User: The target is an acylphosphatase from the Parcubacteria group, and the binder is a 93-residue minibinder.
Target sequence: MQRCELSIFGRVQGVLFRQTARRHAEKLGLVGRARNEDDGSLSLVVEGEPGALHEFANWCRTGPPLARVDDVAVEEKGATGEFRDFRVL
Starting binder sequence: ELRRELRRIRREFRELDREYEDDMRFLRRKFRELLARRRGGEDEDEDEDEQQAPTPEGQFPELIREFRYAHRLFREYFRELLREFRRALREHA

Co-folded model of the target and the binder:
């Protein structure tokens, strides 16, 4: 089990990014949460298998169809085990 | 177990509704800002350095597309949750 903390920058609010991310995370067996930040960025935390985390992070660089993702900052950590599902905040 | 599943589905409806409302609020703000720049241009915060106001058709197409997209996704995700709700009631254990 590993953990990725992602910050996604660009035109990423207003496009149901968080709900779309939940669907992708669930398909990949990941748990965590997604949150819009006041600076216009999107904050994601996901935990699961390293291969699934890699795939999820790659998807985040594209995002949903109308998102324009300018940058994705990824920080890798050990899983905390704090999540049971994927939450949209 | 039905009770637990219904609580999860209700929570997911609330989260979907909240994001949709957030996204609608965000897009409505963009719309108001666009109209303000087009009408005035005299306000300092929206001065000419940021934009030249094109025809209405030039600035609004992307915003309209964003509204339609958000609405379409909301409908799709809402229908998925309704299917889960109906299935939970049918398969009740």
């Amino acid at each position: 089990m590993q953990r990725c903390e992602l910050s996604i920058f660009g035109r990423v609010q207003g496009v149901l990014f968080r709900q779309t991310a939940r669907r992708h995370a669930e398909k990949l067996g990941l748990v965590g949460r997604a949150r819009n930040e006041d600076d216009g960025s999107l904050s994601l935390v996901v935990e699961g298998e390293p291969g699934a985390l890699h795939e999820f992070a790659n998807w985040c660089r594209t995002g949903p169809p109308l998102a324009r993702v300018d940058d994705v900052a990824v920080e890798e950590k050990g899983a905390t085990g704090e999540f049971r599902d994927f939450r949209v905040l | 177990e039905l009770r637990r599943e219904l609580r999860r589905i209700r929570r997911e409806f609330r989260e979907l509704d909240r994001e949709y409302e957030d996204d609608m609020r965000f897009l409505r703000r963009k719309f108001r800002e666009l109209l303000a720049r087009r009408r005035g241009g005299e306000d300092e915060d929206e001065d000419e350095d940021e934009q030249q106001a094109p025809t209405p058709e030039g600035q609004f197409p992307e915003l309209i597309r964003e509204f339609r997209y958000a609405h379409r996704l909301f409908r799709e995700y809402f229908r998925e949750l309704l299917r889960e709700f109906r299935r939970a009631l049918r398969e009740h254990a």
Every structure and binding effect discussed here is a computer prediction, not a laboratory measurement. The first trial makes the edit R8Y, in helix 1 of the binder. How does it fare?

Model: R8Y is predicted to bind far worse than the parent sequence, which stays unchanged. The binder's Arg8 has no steady contact with the target, and with Tyr8 the model no longer settles on a dependable docked arrangement. Since no contact is there to lose, the contacts don't explain the result.

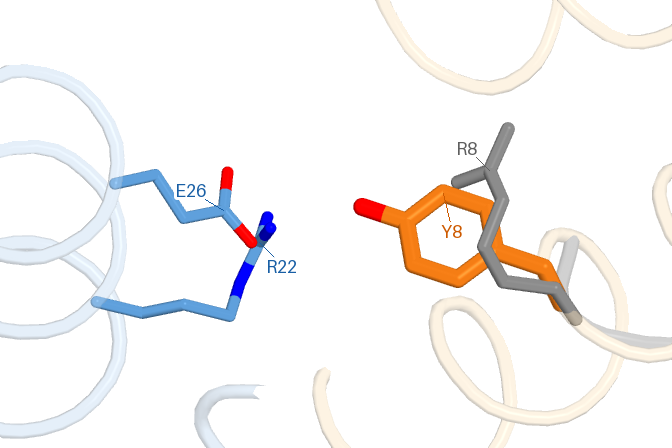
R8Y, laid onto the parent's pose, with the old side chain in gray, the new one in orange, and the target's Arg22 and Glu26 in blue. Only one of the repeated predictions is pictured each time, with dashes for its possible hydrogen bonds; the description keeps to bonds found in a majority of the models.

User: The next trial is E19K, also in helix 1. What does reversing that charge do?

Model: It is expected to reduce affinity greatly, so Glu19 stays. In the parent sequence, the binder's Glu19 forms a salt bridge with the target's Arg18, hydrogen-bonds to the backbone of Phe17, Arg18 and Gln19, and packs against Leu16, Arg18 and Gln19. With Lys19, no reliable pose emerges. A likely reason is that lysine's positive charge is repelled by Arg18, where glutamate's negative charge is attracted.

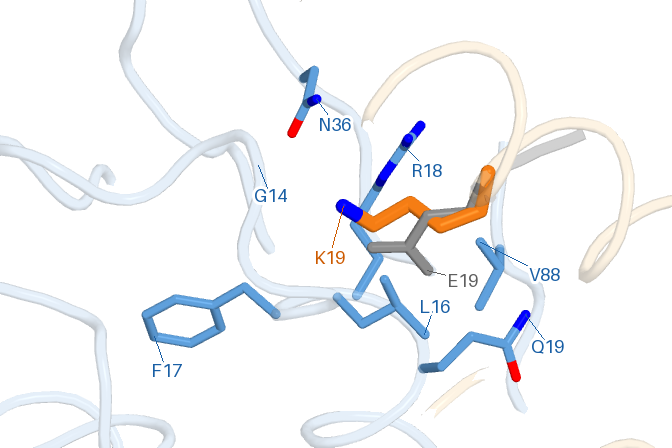
E19K, laid onto the parent's pose, near the target's Leu16, Phe17, Arg18, Gln19 and Val88.

User: Now E12L, which puts a greasy side chain in place of an acid in helix 1.

Model: The predicted effect is strongly negative, and the edit is dropped. The binder's Glu12 pairs with the target's Arg22 but also sits close to Glu26, which carries the same negative charge. For the leucine version, the model gives no trustworthy placement. Leucine is probably a poor match here because it is nonpolar and its neighbors on the target are both charged.

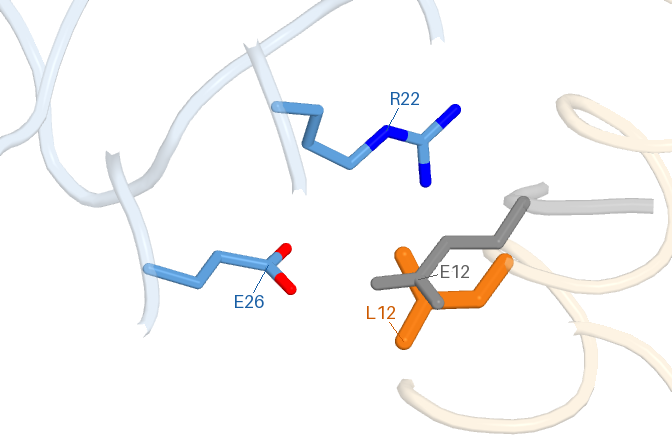
E12L, with the target's Arg22 and Glu26.

User: What about E12Q at the same position, which removes the charge but keeps the side chain polar?

Model: E12Q is predicted to improve binding, and it is carried forward: the parent sequence now has Gln12. The salt bridge to the target's Arg22 is gone, but Gln12 hydrogen-bonds to both Arg22 and Glu26 and packs against Arg22. Elsewhere, the backbone of the binder's Glu15 gains a hydrogen bond to the target's Gln19, while the binder's Tyr69 loses its packing on Val15. The gain may come from easing the repulsion with Glu26 while staying polar.

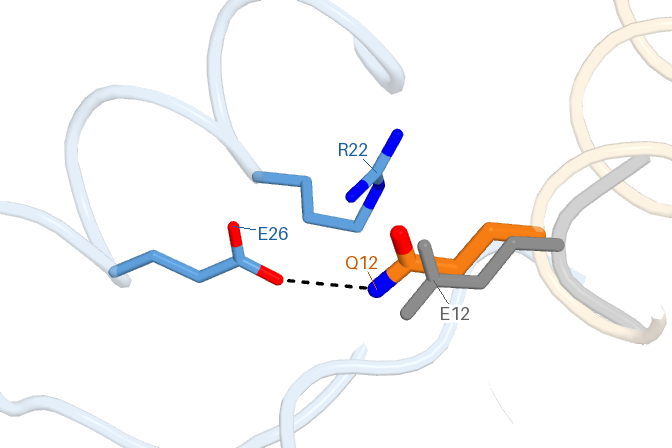
E12Q, with the target's Arg22 and Glu26.

User: The next trial makes two edits in helix 2, Y77L and E80D. How does the pair do?

Model: Together they are much less likely to bind, by the model, so neither is kept. The binder's Tyr77 packs on the target's Leu16, Gln19, Thr20 and Arg23 and hydrogen-bonds to Thr20. Leu77 keeps only the packing on Gln19 and Arg23. Asp80 holds the same salt bridge to Arg23 that Glu80 makes. The lost contacts are all at position 77, which suggests that leucine is the problem, but this trial can't separate the two edits.

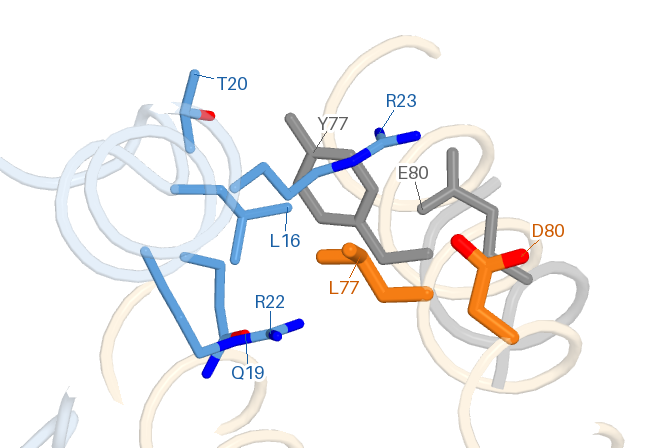
Y77L and E80D, with the target's Leu16, Gln19, Thr20 and Arg23.

User: Back in helix 1, the trial is D23S. Can a small polar side chain stand in for the acid?

Model: Not according to the prediction, which is for much weaker binding; Asp23 remains. The binder's Asp23 hydrogen-bonds to the backbone of Gly14 and Leu16 in a target loop and packs against both residues. With Ser23, the model finds no convincing pose. Serine is polar too, but it is smaller and uncharged, so it may hold this loop less well.

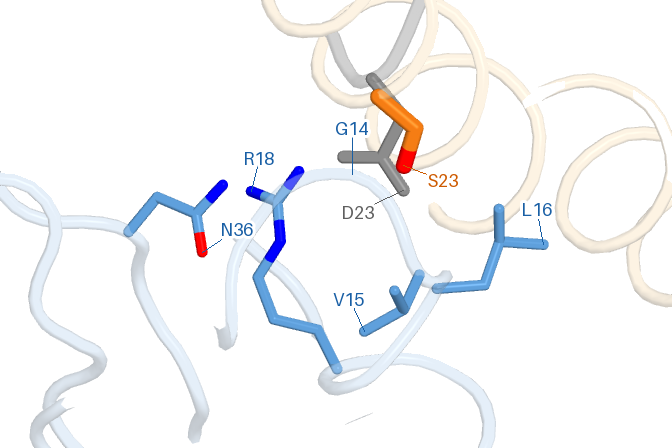
D23S, laid onto the parent's pose, near the target's Gly14, Val15 and Leu16.

User: Next come D22E in helix 1 and E62Q in helix 2, tried together.

Model: The predicted effect is close to nil, and the parent sequence is kept. Glu22 makes the same salt bridge to the target's Arg18 as Asp22 does. At position 62, the parent's glutamate has no steady contact in this comparison, and Gln62 only grazes the target's Arg11. The even result probably reflects that both versions of residue 22 carry a negative charge.

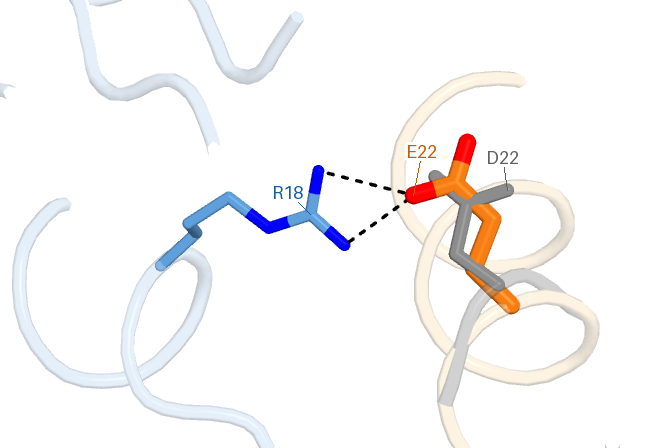
D22E, with the target's Arg18.

User: Then E19V and L27M, both in helix 1. What happens when position 19 becomes nonpolar?

Model: The pair is predicted to impair binding severely, and it isn't adopted. Val19 packs on the target's Arg18 and Val88, but the salt bridge and the side chain's hydrogen bonds to the target's backbone disappear. The backbone hydrogen bond from the binder's Glu15 to Gln19 goes as well. Residue 27 touches Gly14 only lightly, as leucine or methionine. Valine has neither the charge nor the polarity to replace glutamate, which may be the main cost, though L27M can't be ruled out.

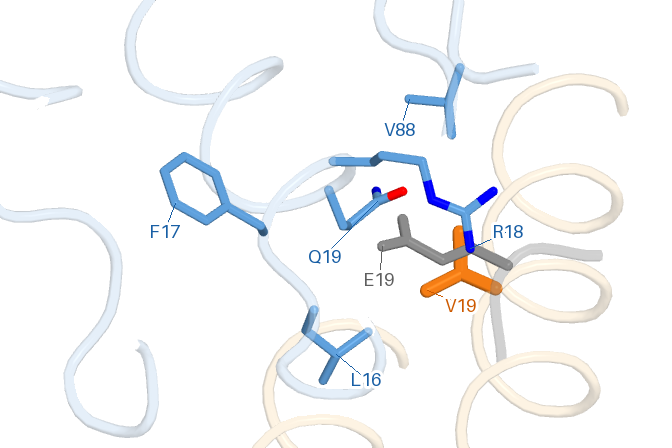
E19V, with the target's Leu16, Phe17, Arg18, Gln19 and Val88.

User: The next trial trims a side chain in helix 1: L16A.

Model: L16A is expected to reduce affinity by a wide margin, and Leu16 stays. The binder's Leu16 packs against the target's Gln19. Once it is alanine, the predicted pose can't be relied on. Alanine is much smaller, so it likely leaves that packing unfilled.

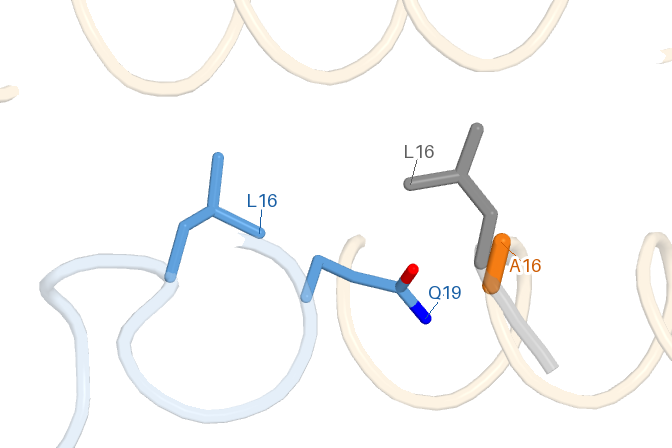
L16A, with the target's Leu16 and Gln19.

User: Now E19R in helix 1 is paired with A70T in helix 2.

Model: This pair is far less likely to bind than the parent sequence, by the model, and goes no further. Glu19 brings the contacts already described, while the binder's Ala70 makes only light contact with the target's Gly14 and Leu16. With both edits in place, no pose holds up. Arginine at 19 would put a positive charge near the target's Arg18, a plausible cause, but A70T may contribute.

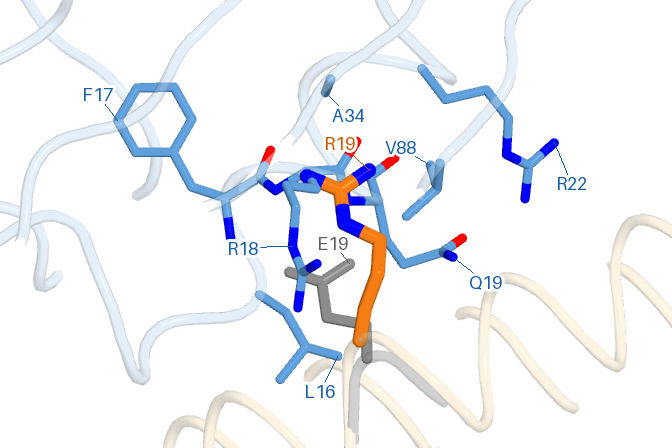
E19R, laid onto the parent's pose, near the target's Leu16, Phe17, Arg18, Gln19 and Arg22.

User: E80D now gets a trial of its own. Does the shorter acid matter?

Model: Hardly at all: predicted binding is about level with the parent sequence, which keeps Glu80. Either acid forms a salt bridge with the target's Arg23, and that shared charge probably explains the tie. It also shifts suspicion for the earlier loss with Y77L and E80D toward Y77L, or toward the two acting together.

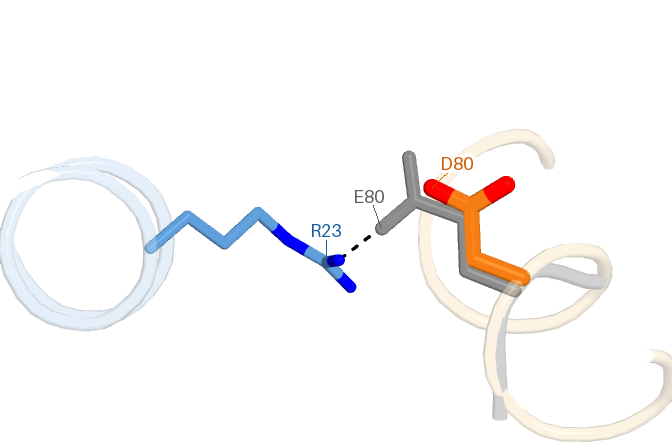
E80D, with the target's Arg23.

User: What about R11K in helix 1, which swaps one positive side chain for another?

Model: R11K is predicted to bind worse, so Arg11 is retained. Both side chains form a salt bridge with the target's Asp85 and pack on Arg87, despite sharing that residue's positive charge. The binder's Tyr69 even regains its packing on Val15. The listed contacts therefore don't account for the drop.

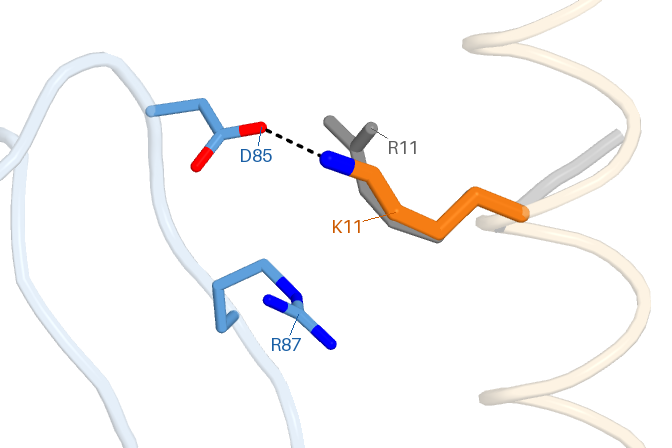
R11K, with the target's Asp85 and Arg87.

User: The next trial is L27D, which puts a charge where helix 1 has a leucine.

Model: The predicted effect is negative, and large; Leu27 stays. The binder's Leu27 only brushes the target's Gly14, yet with Asp27 the model loses any dependable pose. Swapping a nonpolar side chain for a charged one is a drastic change, and this spot may not suit a charge.

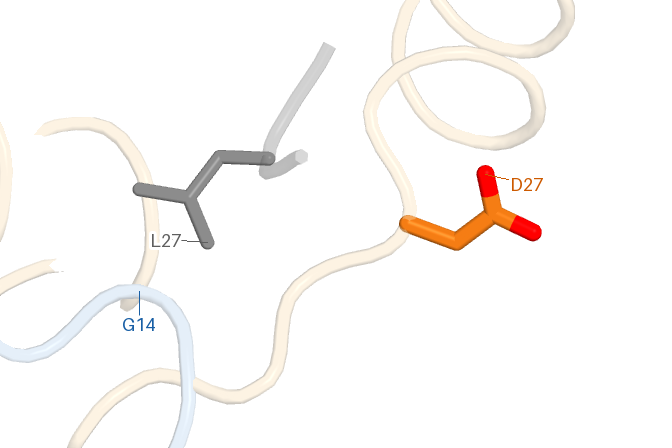
L27D, laid onto the parent's pose, near the target's Gly14.

User: Next, E1S in the loop at the start of the chain is combined with Q12N in helix 1.

Model: Together they are predicted to bind better, and both are carried forward, giving a parent sequence with Ser1 and Asn12. Neither Glu1 nor Ser1 has a steady target contact. Gln12 hydrogen-bonds to the target's Arg22 and Glu26, whereas Asn12 only skims Arg22. Contacts are lost rather than gained, so they don't explain the improvement, and neither edit can be credited alone.

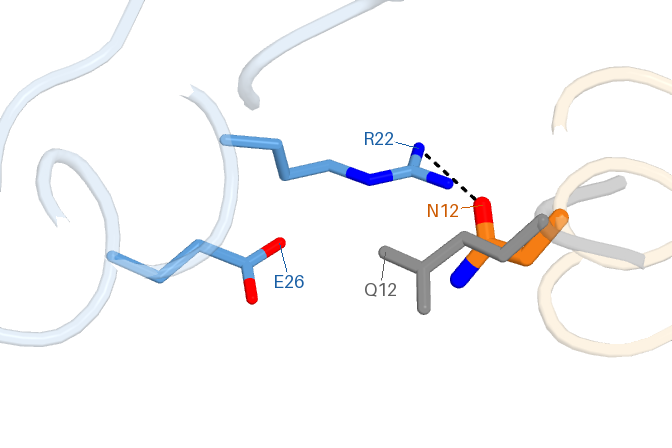
Q12N, with the target's Arg22 and Glu26.

User: Then two edits in helix 2, E66H and Y77M.

Model: The pair is predicted to impair binding badly, and the parent sequence stands. His66 gives up the salt bridge between Glu66 and the target's Arg11, packing on Val15 and Leu66 instead. Met77 still packs on Gln19 and Arg23 but loses Leu16, Thr20 and the hydrogen bond to Thr20. Methionine lacks tyrosine's aromatic ring and hydroxyl, which may matter, but the trial doesn't show how much each edit costs.

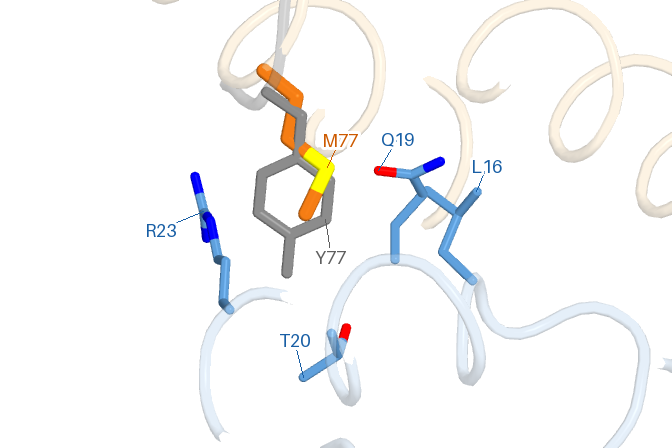
Y77M, with the target's Leu16, Gln19, Thr20 and Arg23.

User: And R39A in helix 1 with L63I in helix 2?

Model: No real change is predicted, and the parent sequence is kept. None of the four side chains, old or new, has a steady contact with the target, which fits the flat result.

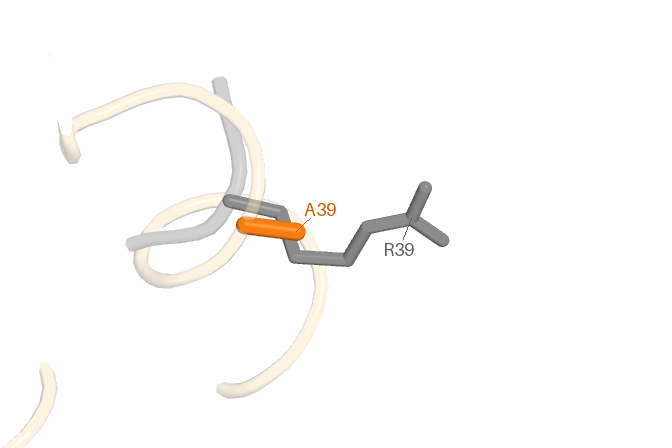
R39A, with no target residue close enough to be drawn.

User: Which design comes out best overall?

Model: The best is the parent sequence with Ser1 and Asn12, which is predicted to bind far better than the starting design. Those are its only two differences from the start.
Final binder sequence: SLRRELRRIRRNFRELDREYEDDMRFLRRKFRELLARRRGGEDEDEDEDEQQAPTPEGQFPELIREFRYAHRLFREYFRELLREFRRALREHA

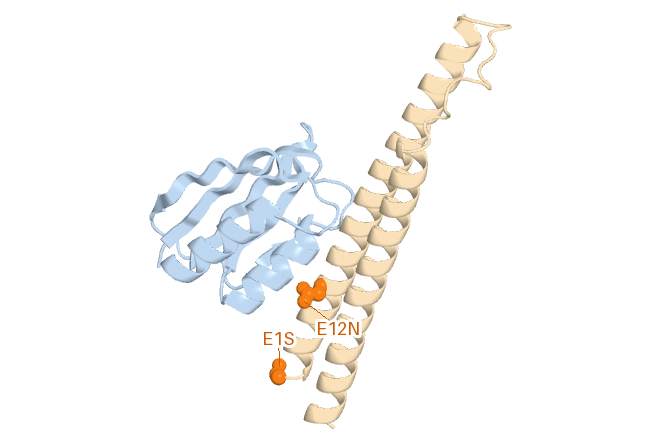
The whole final complex, with the target in pale blue, the binder in pale orange, and the side chains that differ from the start as orange spheres.

User: So what does this target want from a binder?

Model: The predictions favor acids facing the target's arginines. Glu19 matters most clearly: lysine fails there alone, and valine and arginine fail in pairs. Asp23 suits the loop at Gly14 and Leu16, where serine does not. At position 80 either acid works against Arg23, and position 22 seems equally tolerant opposite Arg18, though it was tested only alongside E62Q.

Position 12 favors a neutral polar side chain between Arg22 and Glu26. Glutamine helps by itself, asparagine helps together with E1S, and leucine does badly. Position 11 prefers arginine to lysine, for reasons the contacts don't show.

Among the less polar positions, Leu16 needs its bulk, and Leu27 should not become aspartate. Tyr77 looks worth keeping for its packing and its hydrogen bond to Thr20, although both replacements came with a second edit. Phe26, Tyr69 and Leu73 also pack on the target, but they remain untested.

What to avoid, then, is positive charge at position 19, a greasy side chain at position 12, and the assumption that a residue without contacts is free to change: R8Y is predicted to be very costly, while R39A with L63I is not.